Designing a minibinder against a ferredoxin

The site on this actinomycete ferredoxin posed an awkward chemical problem. Built largely from loops, it mixed small hydrophobic patches and exposed backbone with charged side chains, most of them acidic. A binder had to cover the greasy parts without stranding polar groups away from water. Every structure and binding outcome described here was computed, and none was measured.

Target sequence: MTYVITEACVDVLDKTCIKECPVDCIYEGERMMYIHPAECIDCGACEPVCPVEAIHYETDLPDGVRHYQQINADFFSEIGSPGGARRVGKLSADPPIVKNLELRSGTGGR

Starting binder, 66 residues: SLTRRLKEFVHFLKRNIYSLSEEELRQAFRDFAREIEGELDPYDRERFRRFLAFQLRKVRHHFRHQ

Predicted structure:
């Protein structure tokens, strides 16, 4: 079981969570951040630092965003497990469901 | 690998927080820190320090609220 980044991150991309991840498993897409489900060590350090409360433990996912567990996994379908976000940087790999979301007003942007 | 060792330490803490004393767990933190610290570049060392601090806070919270 892992932590999951959800829809509240879309068009926010705060990135404070990256600094807390000891294994560098939080990756940047174009519209949101994604946690690699195989690289995550279940430590929980990223959750309390997210200002929009986008990060949840898998078993605590709110009903409206449970599909984000698969969305985080799908981000990595082509790149596999790079072994750290700094190895690859920002990727244009957002799954279609995220890519096609309407733009969010009030975001810090990109 | 570093990831496997960190994950094993998280699981060690989860398994032992109800059976070891706070001081025994603190000693485990010191031992683990000594084992890992020399292997890391500065970027990873900062991340490791934050990891340890967060895990130690969880341990202290546990014993404070028992």
């Amino acid at each position: 079981m892992t932590y999951v980044i959800t829809e509240a991150c879309v068009d926010v991309l705060d990135k404070t969570c990256i600094k807390e991840c000891p294994v560098d498993c939080i990756y940047e897409g174009e519209r949101m951040m994604y946690i690699h489900p195989a690289e995550c060590i279940d430590c929980g350090a990223c959750e309390p630092v997210c200002p929009v409360e986008a990060i949840h433990y898998e078993t605590d996912l709110p009903d409206g965003v449970r599909h984000y567990q698969q969305i985080n996994a799908d981000f990595f379908s082509e790149i596999g497990s790079p072994g750290g976000a700094r190895r690859v940087g920002k990727l244009s790999a957002d799954p279609p469901i995220v890519k096609n979301l309407e733009l969010r007003s009030g975001t810090g942007g990109r | 690998s570093l990831t496997r060792r960190l994950k094993e330490f998280v699981h060690f803490l989860k398994r032992n927080i109800y059976s070891l004393s706070e001081e025994e767990l603190r000693q485990a933190f010191r031992d683990f820190a000594r084992e890992i610290e020399g292997e890391l570049d500065p970027y990873d060392r900062e991340r490791f320090r934050r990891f340890l601090a967060f895990q130690l806070r969880k341990v202290r919270h546990h014993f404070r609220h028992q």

In the starting model, the binder's first and third helices lay against the target around Pro22 and the loop from Ile41 to Ala45. At each step, a script made one or more replacements in the template, meaning the best design so far. All replaced residues belonged to the binder.

Step 1. Gln55 to Met altered a third-helix residue that hydrogen-bonded to the backbone of target Cys43. Grafting it onto the template left the predicted grip about the same, and it was not kept. Methionine, unable to donate that bond, only grazed target Pro22. The pose shifted, and binder Lys7 gained a salt bridge to target Asp42 while binder Leu6 left target Ile41, so gains may have offset losses.

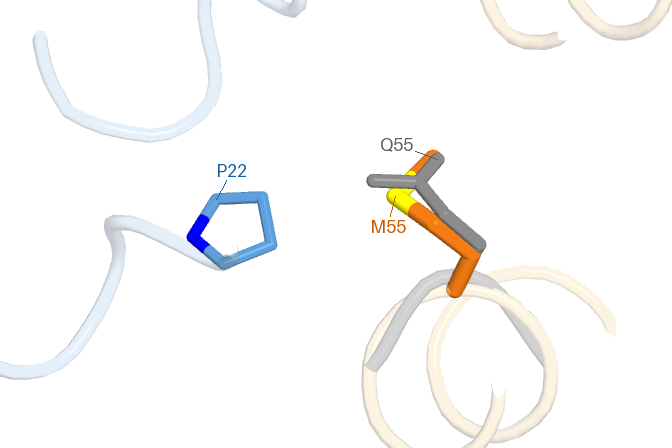
Gln55 to Met near target Pro22, with the old binder laid onto the new pose, the old side chain gray, the new one orange and the target blue. In every panel, a dashed line is a polar contact in that particular model; the description keeps to bonds found in a majority of the models.

Step 2. Lys14 to Arg, Ile36 to Val and Gln55 to Lys came together. Lys14, in the first helix, brushed target Asp42; Ile36, in the second, had no lasting contact; and Gln55 bonded to target Cys43. For binding, the set was predicted to be neutral, and the template stood. Arg14 still brushed Asp42 and Lys55 kept the backbone bond, suggesting that the new side chains did much the same jobs.

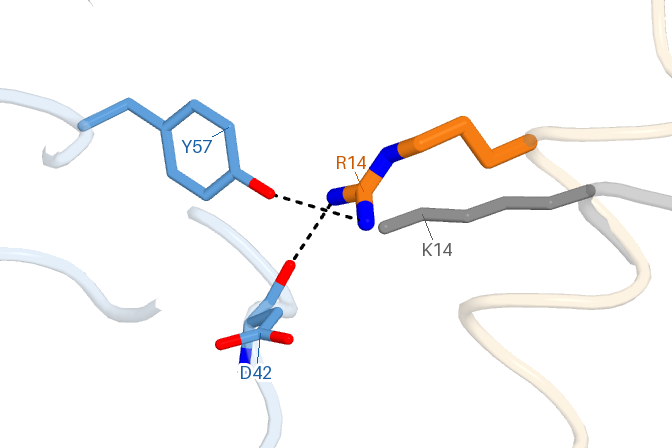
Lys14 to Arg, with target Asp42 and Tyr57.

Step 3. Arg50 to Ala shortened a third-helix side chain that formed a salt bridge with target Glu20. Were it adopted, the target was expected to be held about equally tightly, so the template stayed. The bridge vanished, and binder Lys7 gained a hydrogen bond to the backbone of target Cys40. The ion pair may have been worth little, as is common where water competes for the charges.

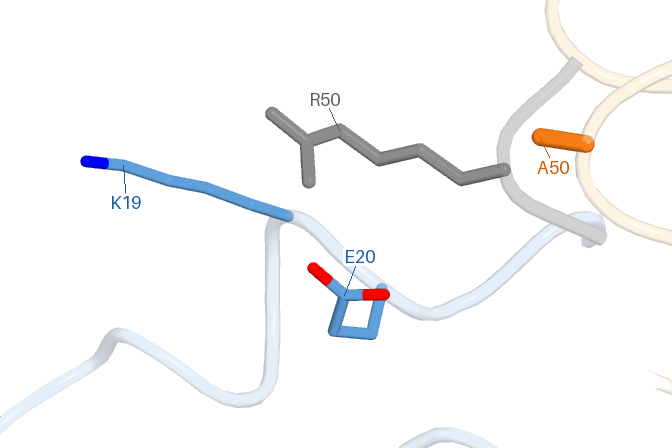
Arg50 to Ala, with target Lys19 and Glu20.

Step 4. Arg47 to Trp and Phe54 to Met both fell in the third helix. Arg47 had paired with target Asp24 and hydrogen-bonded to the backbone of Ile18 and Cys21, while Phe54 rested on target Gly44 and Ala45. Adding the pair loosened the predicted grip, and it was dropped. No reliable bound arrangement emerged. Tryptophan could not supply arginine's charge, which was a plausible cause, but either replacement might have been responsible.

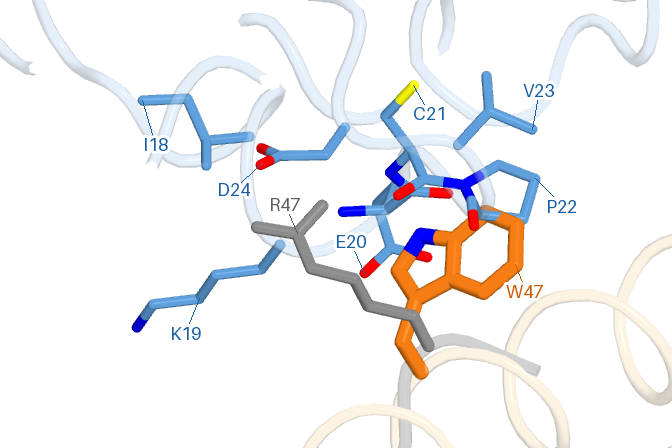
Arg47 to Trp, laid onto the earlier design's pose, with target Ile18 through Asp24.

Step 5. Leu6 to Pro changed a first-helix residue that nestled against target Pro22 and Ile41. The replacement was computed to be detrimental to binding, and leucine stayed. The variant could not be placed on the target with confidence. Proline lacks the backbone hydrogen that a helix uses for bonding, so it probably disturbed the helix as well as the hydrophobic contact.

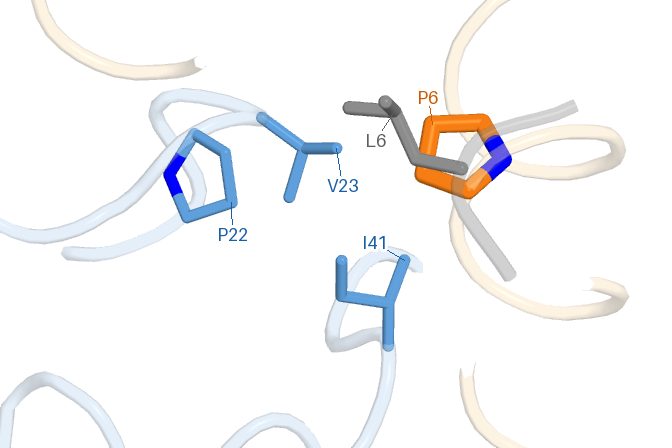
Leu6 to Pro, with target Pro22, Val23 and Ile41.

Step 6. Phe54 to Asp exchanged the ring lying over target Gly44 and Ala45 for a short acid. With this change, the target was predicted to be held more weakly, and the template was retained. There was no trustworthy pose to inspect. A carboxylate likely made a poor cover for these small residues, especially on an acidic protein.

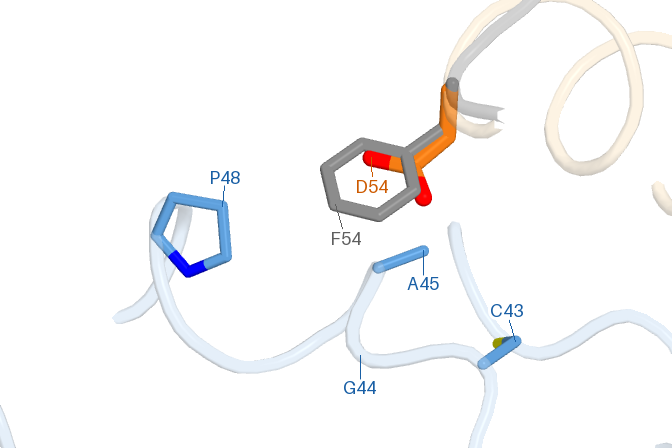
Phe54 to Asp, laid onto the earlier design's pose, with target Cys43, Gly44, Ala45 and Pro48.

Step 7. Asp44 to Tyr replaced a third-helix acid that formed a salt bridge with target Arg86. Grafting it onto the template greatly improved the predicted grip, and the variant became the new template. Tyr44 lay against target Val23, Asp24 and Arg86, and neighboring binder Tyr43 now touched and hydrogen-bonded to Asp24. The ring probably suited this mixed patch because it could cover both valine and arginine without bringing a negative charge near Asp24.

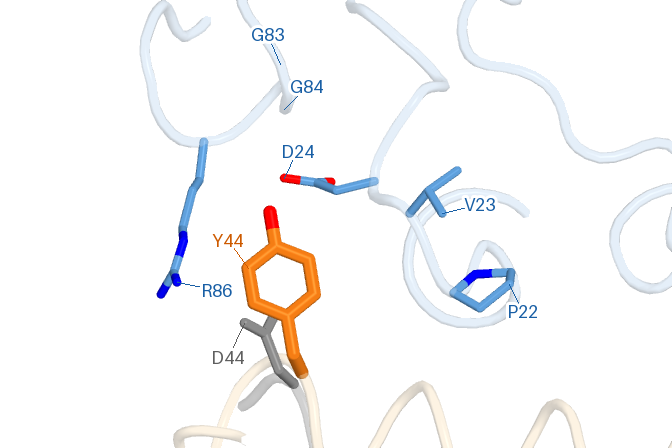
Asp44 to Tyr, with target Pro22, Val23, Asp24, Gly83, Gly84 and Arg86.

Step 8. Lys14 to Gln, Arg47 to Ile and Phe51 to Ile were combined. Lys14 skimmed target Asp42, Arg47 engaged target Asp24 and the nearby backbone, and Phe51, in the third helix, covered target Pro22, Ile41 and Cys43. For predicted binding, the combination was severely detrimental, and it was discarded. Gln14 bonded to the Asp42 backbone, but Ile47 made only nonpolar contacts with target Pro22 and Val23, and Ile51 missed Cys43. Binder Tyr43 also lost its hydrogen bond. Losing the polar network around Asp24 likely mattered, though the individual effects could not be separated.

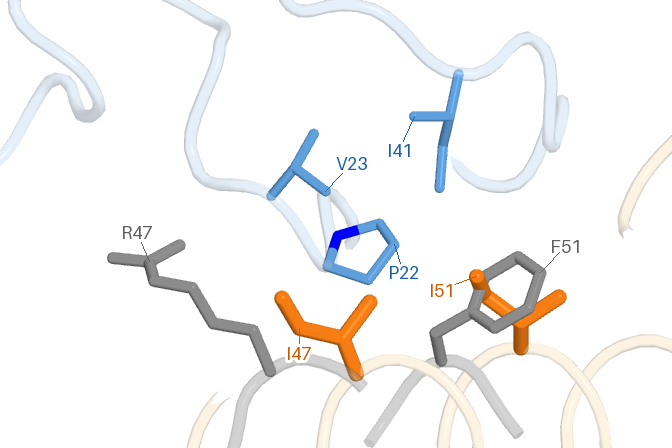
Arg47 to Ile and Phe51 to Ile, with the old binder laid onto the new pose beside target Pro22, Val23 and Ile41.

Step 9. Leu2 to Tyr was paired with Arg47 to Lys. Leu2, at the start of the first helix, scarcely reached target Pro22, while Arg47 held target Asp24 and the backbone of Ile18 and Cys21. With both adopted, the target was expected to be held more tightly, and both entered the template. Tyr2 settled against target Pro22 and Val23 and hydrogen-bonded to the Pro22 backbone. Lys47 preserved arginine's salt bridge and backbone bonds. The gain may have come from adding contact while keeping that network, but neither replacement was tested alone.

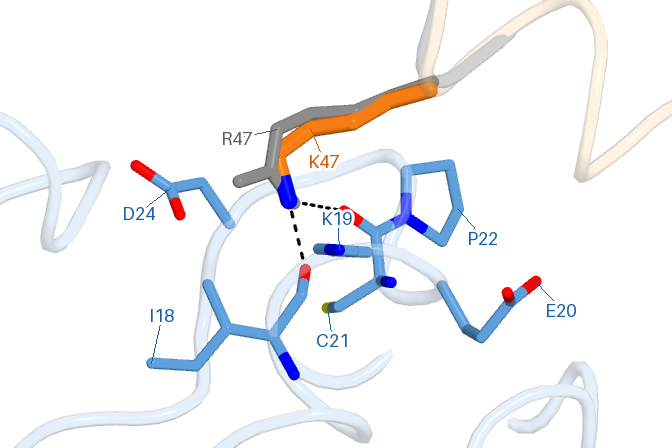
Arg47 to Lys, with target Ile18 through Pro22 and Asp24.

Step 10. Glu22 to Gln and Phe32 to Leu, at second-helix positions with no persistent target contact, accompanied Gln55 to Asn, at the residue bonded to the backbone of target Cys43. Building them into the template left its modelled grip essentially unchanged, and they were not carried forward. The shorter Asn55 lost the bond, which again seemed dispensable, and the other two stayed clear of the target.

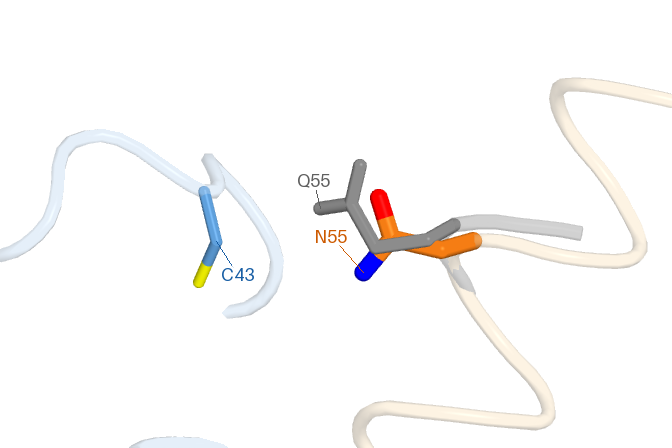
Gln55 to Asn, with target Cys43.

Step 11. Lys14 to His changed a side chain in glancing contact with target Asp42. Its computed effect on binding was neutral, so lysine remained. His14 found no regular partner, suggesting that lysine's charge contributed little at this edge of the interface.

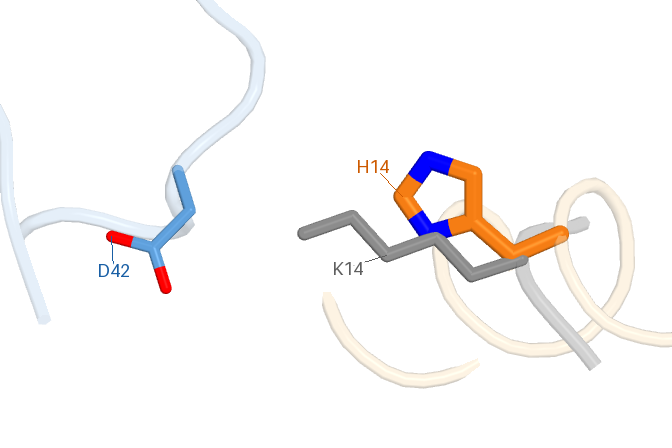
Lys14 to His, with target Asp42.

Step 12. Arg26 to Glu reversed a charge on the second helix, at a position with no steady partner on the target. Were it adopted, the predicted hold would be about as tight, and the template was left alone. Glu26 made no contact either, and was probably too distant for the target's acids to matter.

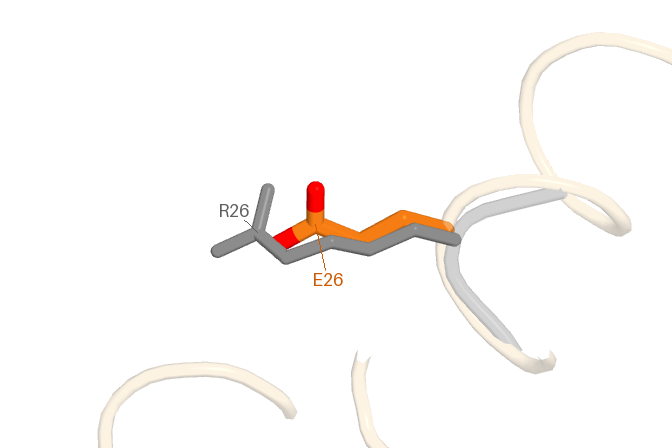
Arg26 to Glu, with no target residue near enough to draw.

Step 13. Lys14 to His returned alongside Glu22 to Gln; of the old residues, only Lys14 reached the target, lightly, at Asp42. Grafting both onto the template made little difference to the predicted grip, and neither was kept. Neither new side chain engaged the target, consistent with their earlier appearances.

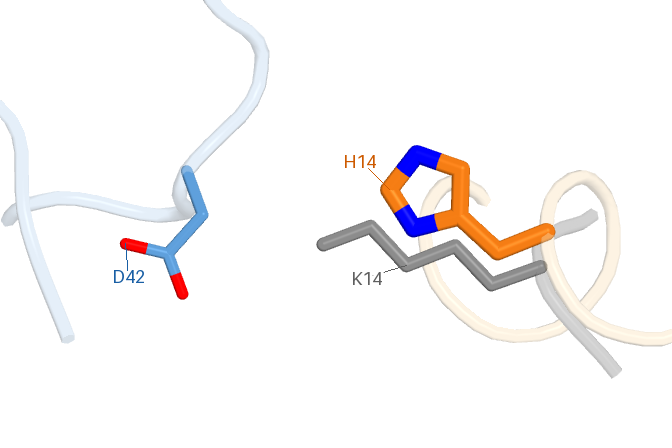
Lys14 to His beside target Asp42.

Step 14. Glu22 to Gln and Gln55 to Asn were joined by Lys58 to Glu. Binder Glu22 lay off the interface, Gln55 bonded to target Cys43, and Lys58, further along the third helix, just grazed that cysteine. For binding, this set was predicted to be strongly detrimental, and it was rejected. None of the new residues kept a target contact. Because the first two replacements had been tolerated in step 10, suspicion fell on Glu58, whose charge the acidic target might have repelled. It was not tested alone, however, and the contacts did not explain so large a loss.

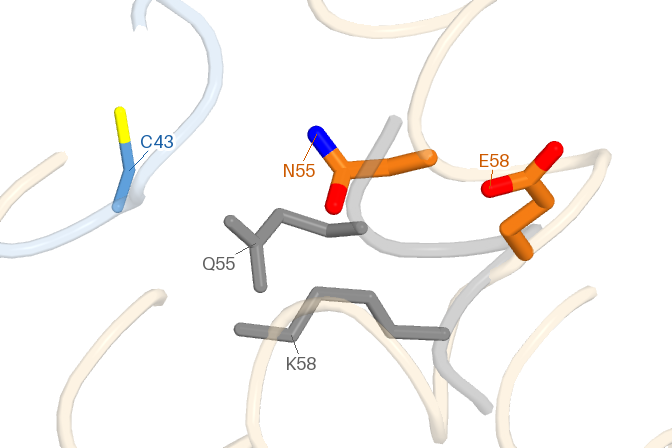
Gln55 to Asn and Lys58 to Glu, with target Cys43.

Step 15. Arg26 to Glu, Phe29 to Ile and Gln55 to Asn were made together. The first two sat in the second helix without lasting target contacts, while Gln55 bonded to target Cys43. With these in place, the target was predicted to be held more tightly, and all three joined the template. None of the new side chains touched the target consistently, although binder Lys14 gained a hydrogen bond to the backbone of target Asp42. A subtle repacking of the helices was possible, but the contacts offered little explanation and no single replacement could be credited.

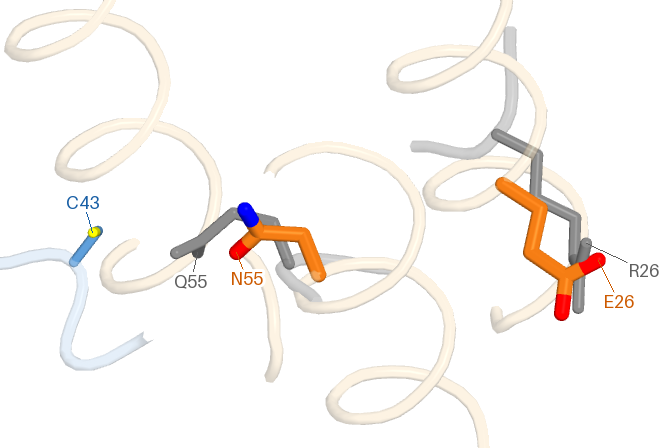
Gln55 to Asn and Arg26 to Glu, with target Cys43.

Step 16. Tyr44 to Asp put the starting residue back where the ring lay across target Val23, Asp24 and Arg86. This graft greatly loosened the predicted grip, so tyrosine stayed. Asp44 recovered its salt bridge to Arg86 but sat close to the like charge of Asp24, and binder Tyr2 lost its contacts with target Pro22 and Val23. Mirroring step 7, the result suggested that the bridge could not make up for repulsion and lost packing.

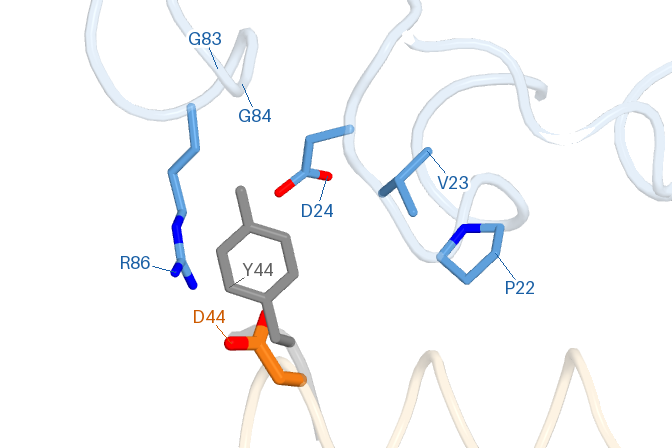
Tyr44 to Asp, with target Pro22, Val23, Asp24, Gly83, Gly84 and Arg86.

Step 17. Asp41 to Leu came with Tyr44 to Met. Asp41, in a binder loop, formed a salt bridge with target Arg86, which Tyr44 also touched along with target Val23 and Asp24. For modelled binding, the pair was highly detrimental, and it was set aside. Leu41 had no stable contact, Met44 reached only Val23, and binder Tyr43 let go of Asp24. A flexible chain may have been a poor substitute for the broad ring, though the missing salt bridge could also have contributed.

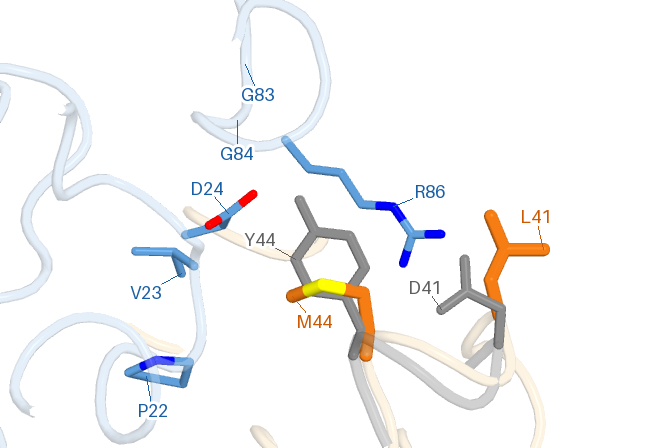
Tyr44 to Met and Asp41 to Leu, with target residues including Val23, Asp24 and Arg86.

Step 18. Phe51 to Val changed the residue resting against target Pro22 and Cys43. Were it adopted, the target was expected to be held far more weakly, so the template stood. Val51 still touched both residues, but binder Tyr2 slipped off target Val23 and binder Tyr43 lost its hold on target Asp24. The larger ring probably helped seat the binder so that those more distant contacts could form.

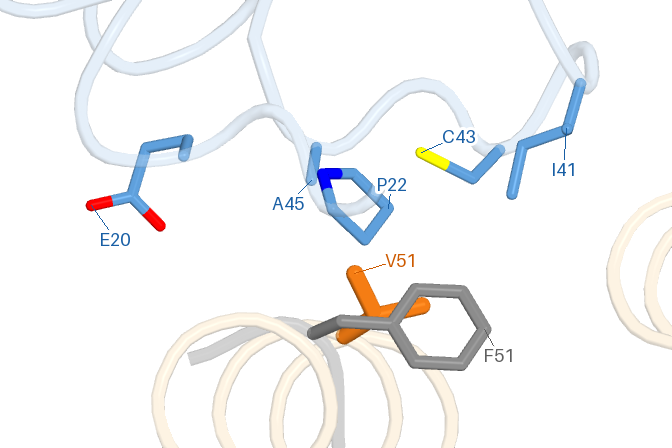
Phe51 to Val, with target Glu20, Pro22, Ile41, Cys43 and Ala45.

The best design overall came from step 15. It carried Leu2 to Tyr, Arg26 to Glu, Phe29 to Ile, Asp44 to Tyr, Arg47 to Lys and Gln55 to Asn. Its interface was modelled with confidence, and its predicted binding was far better than that of the starting design.

Final binder: SYTRRLKEFVHFLKRNIYSLSEEELEQAIRDFAREIEGELDPYYREKFRRFLAFNLRKVRHHFRHQ

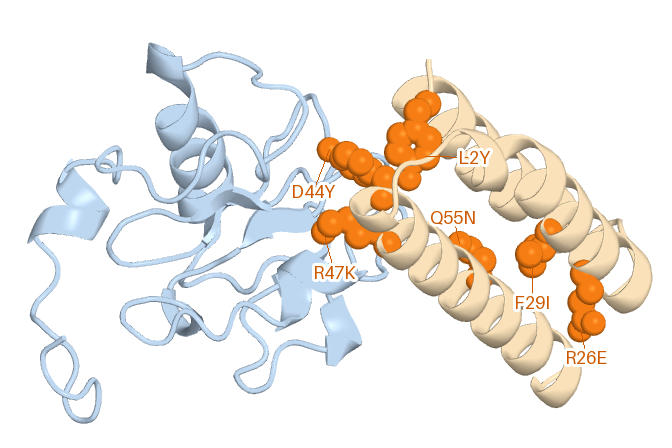
The whole final complex, with the target pale blue, the binder pale orange and the side chains that differ from the start as orange spheres.

Taken together, the predictions favored aromatic side chains around the target's Pro22 to Asp24 loop. The clearest cases were binder Tyr44, spanning target Val23, Asp24 and Arg86, and binder Phe51, over target Pro22 and Cys43. Binder Tyr2 and Tyr43 added packing and hydrogen bonds, though their contributions were not isolated. At binder position 47, the favored designs had a long positive side chain, lysine or arginine, reaching both target Asp24 and the backbone of Ile18 and Cys21. Binder Leu6 supplied hydrophobic cover for target Pro22 and Ile41, as binder Phe54 did for target Gly44 and Ala45.

On the binder, the predictions argued against aspartate at 44 or 54, proline at 6 and a small branched residue at 51. Less certainly, since the replacements came in groups, they disfavored a hydrophobic residue at 47, an acid at 58, and leucine at 41 with methionine at 44. Positions 14, 26, 50 and 55 tolerated change. An individual salt bridge could be given up, and the designs predicted to bind best covered the target's small hydrophobic patches with rings while giving its Asp24 a positive partner and no acidic neighbor.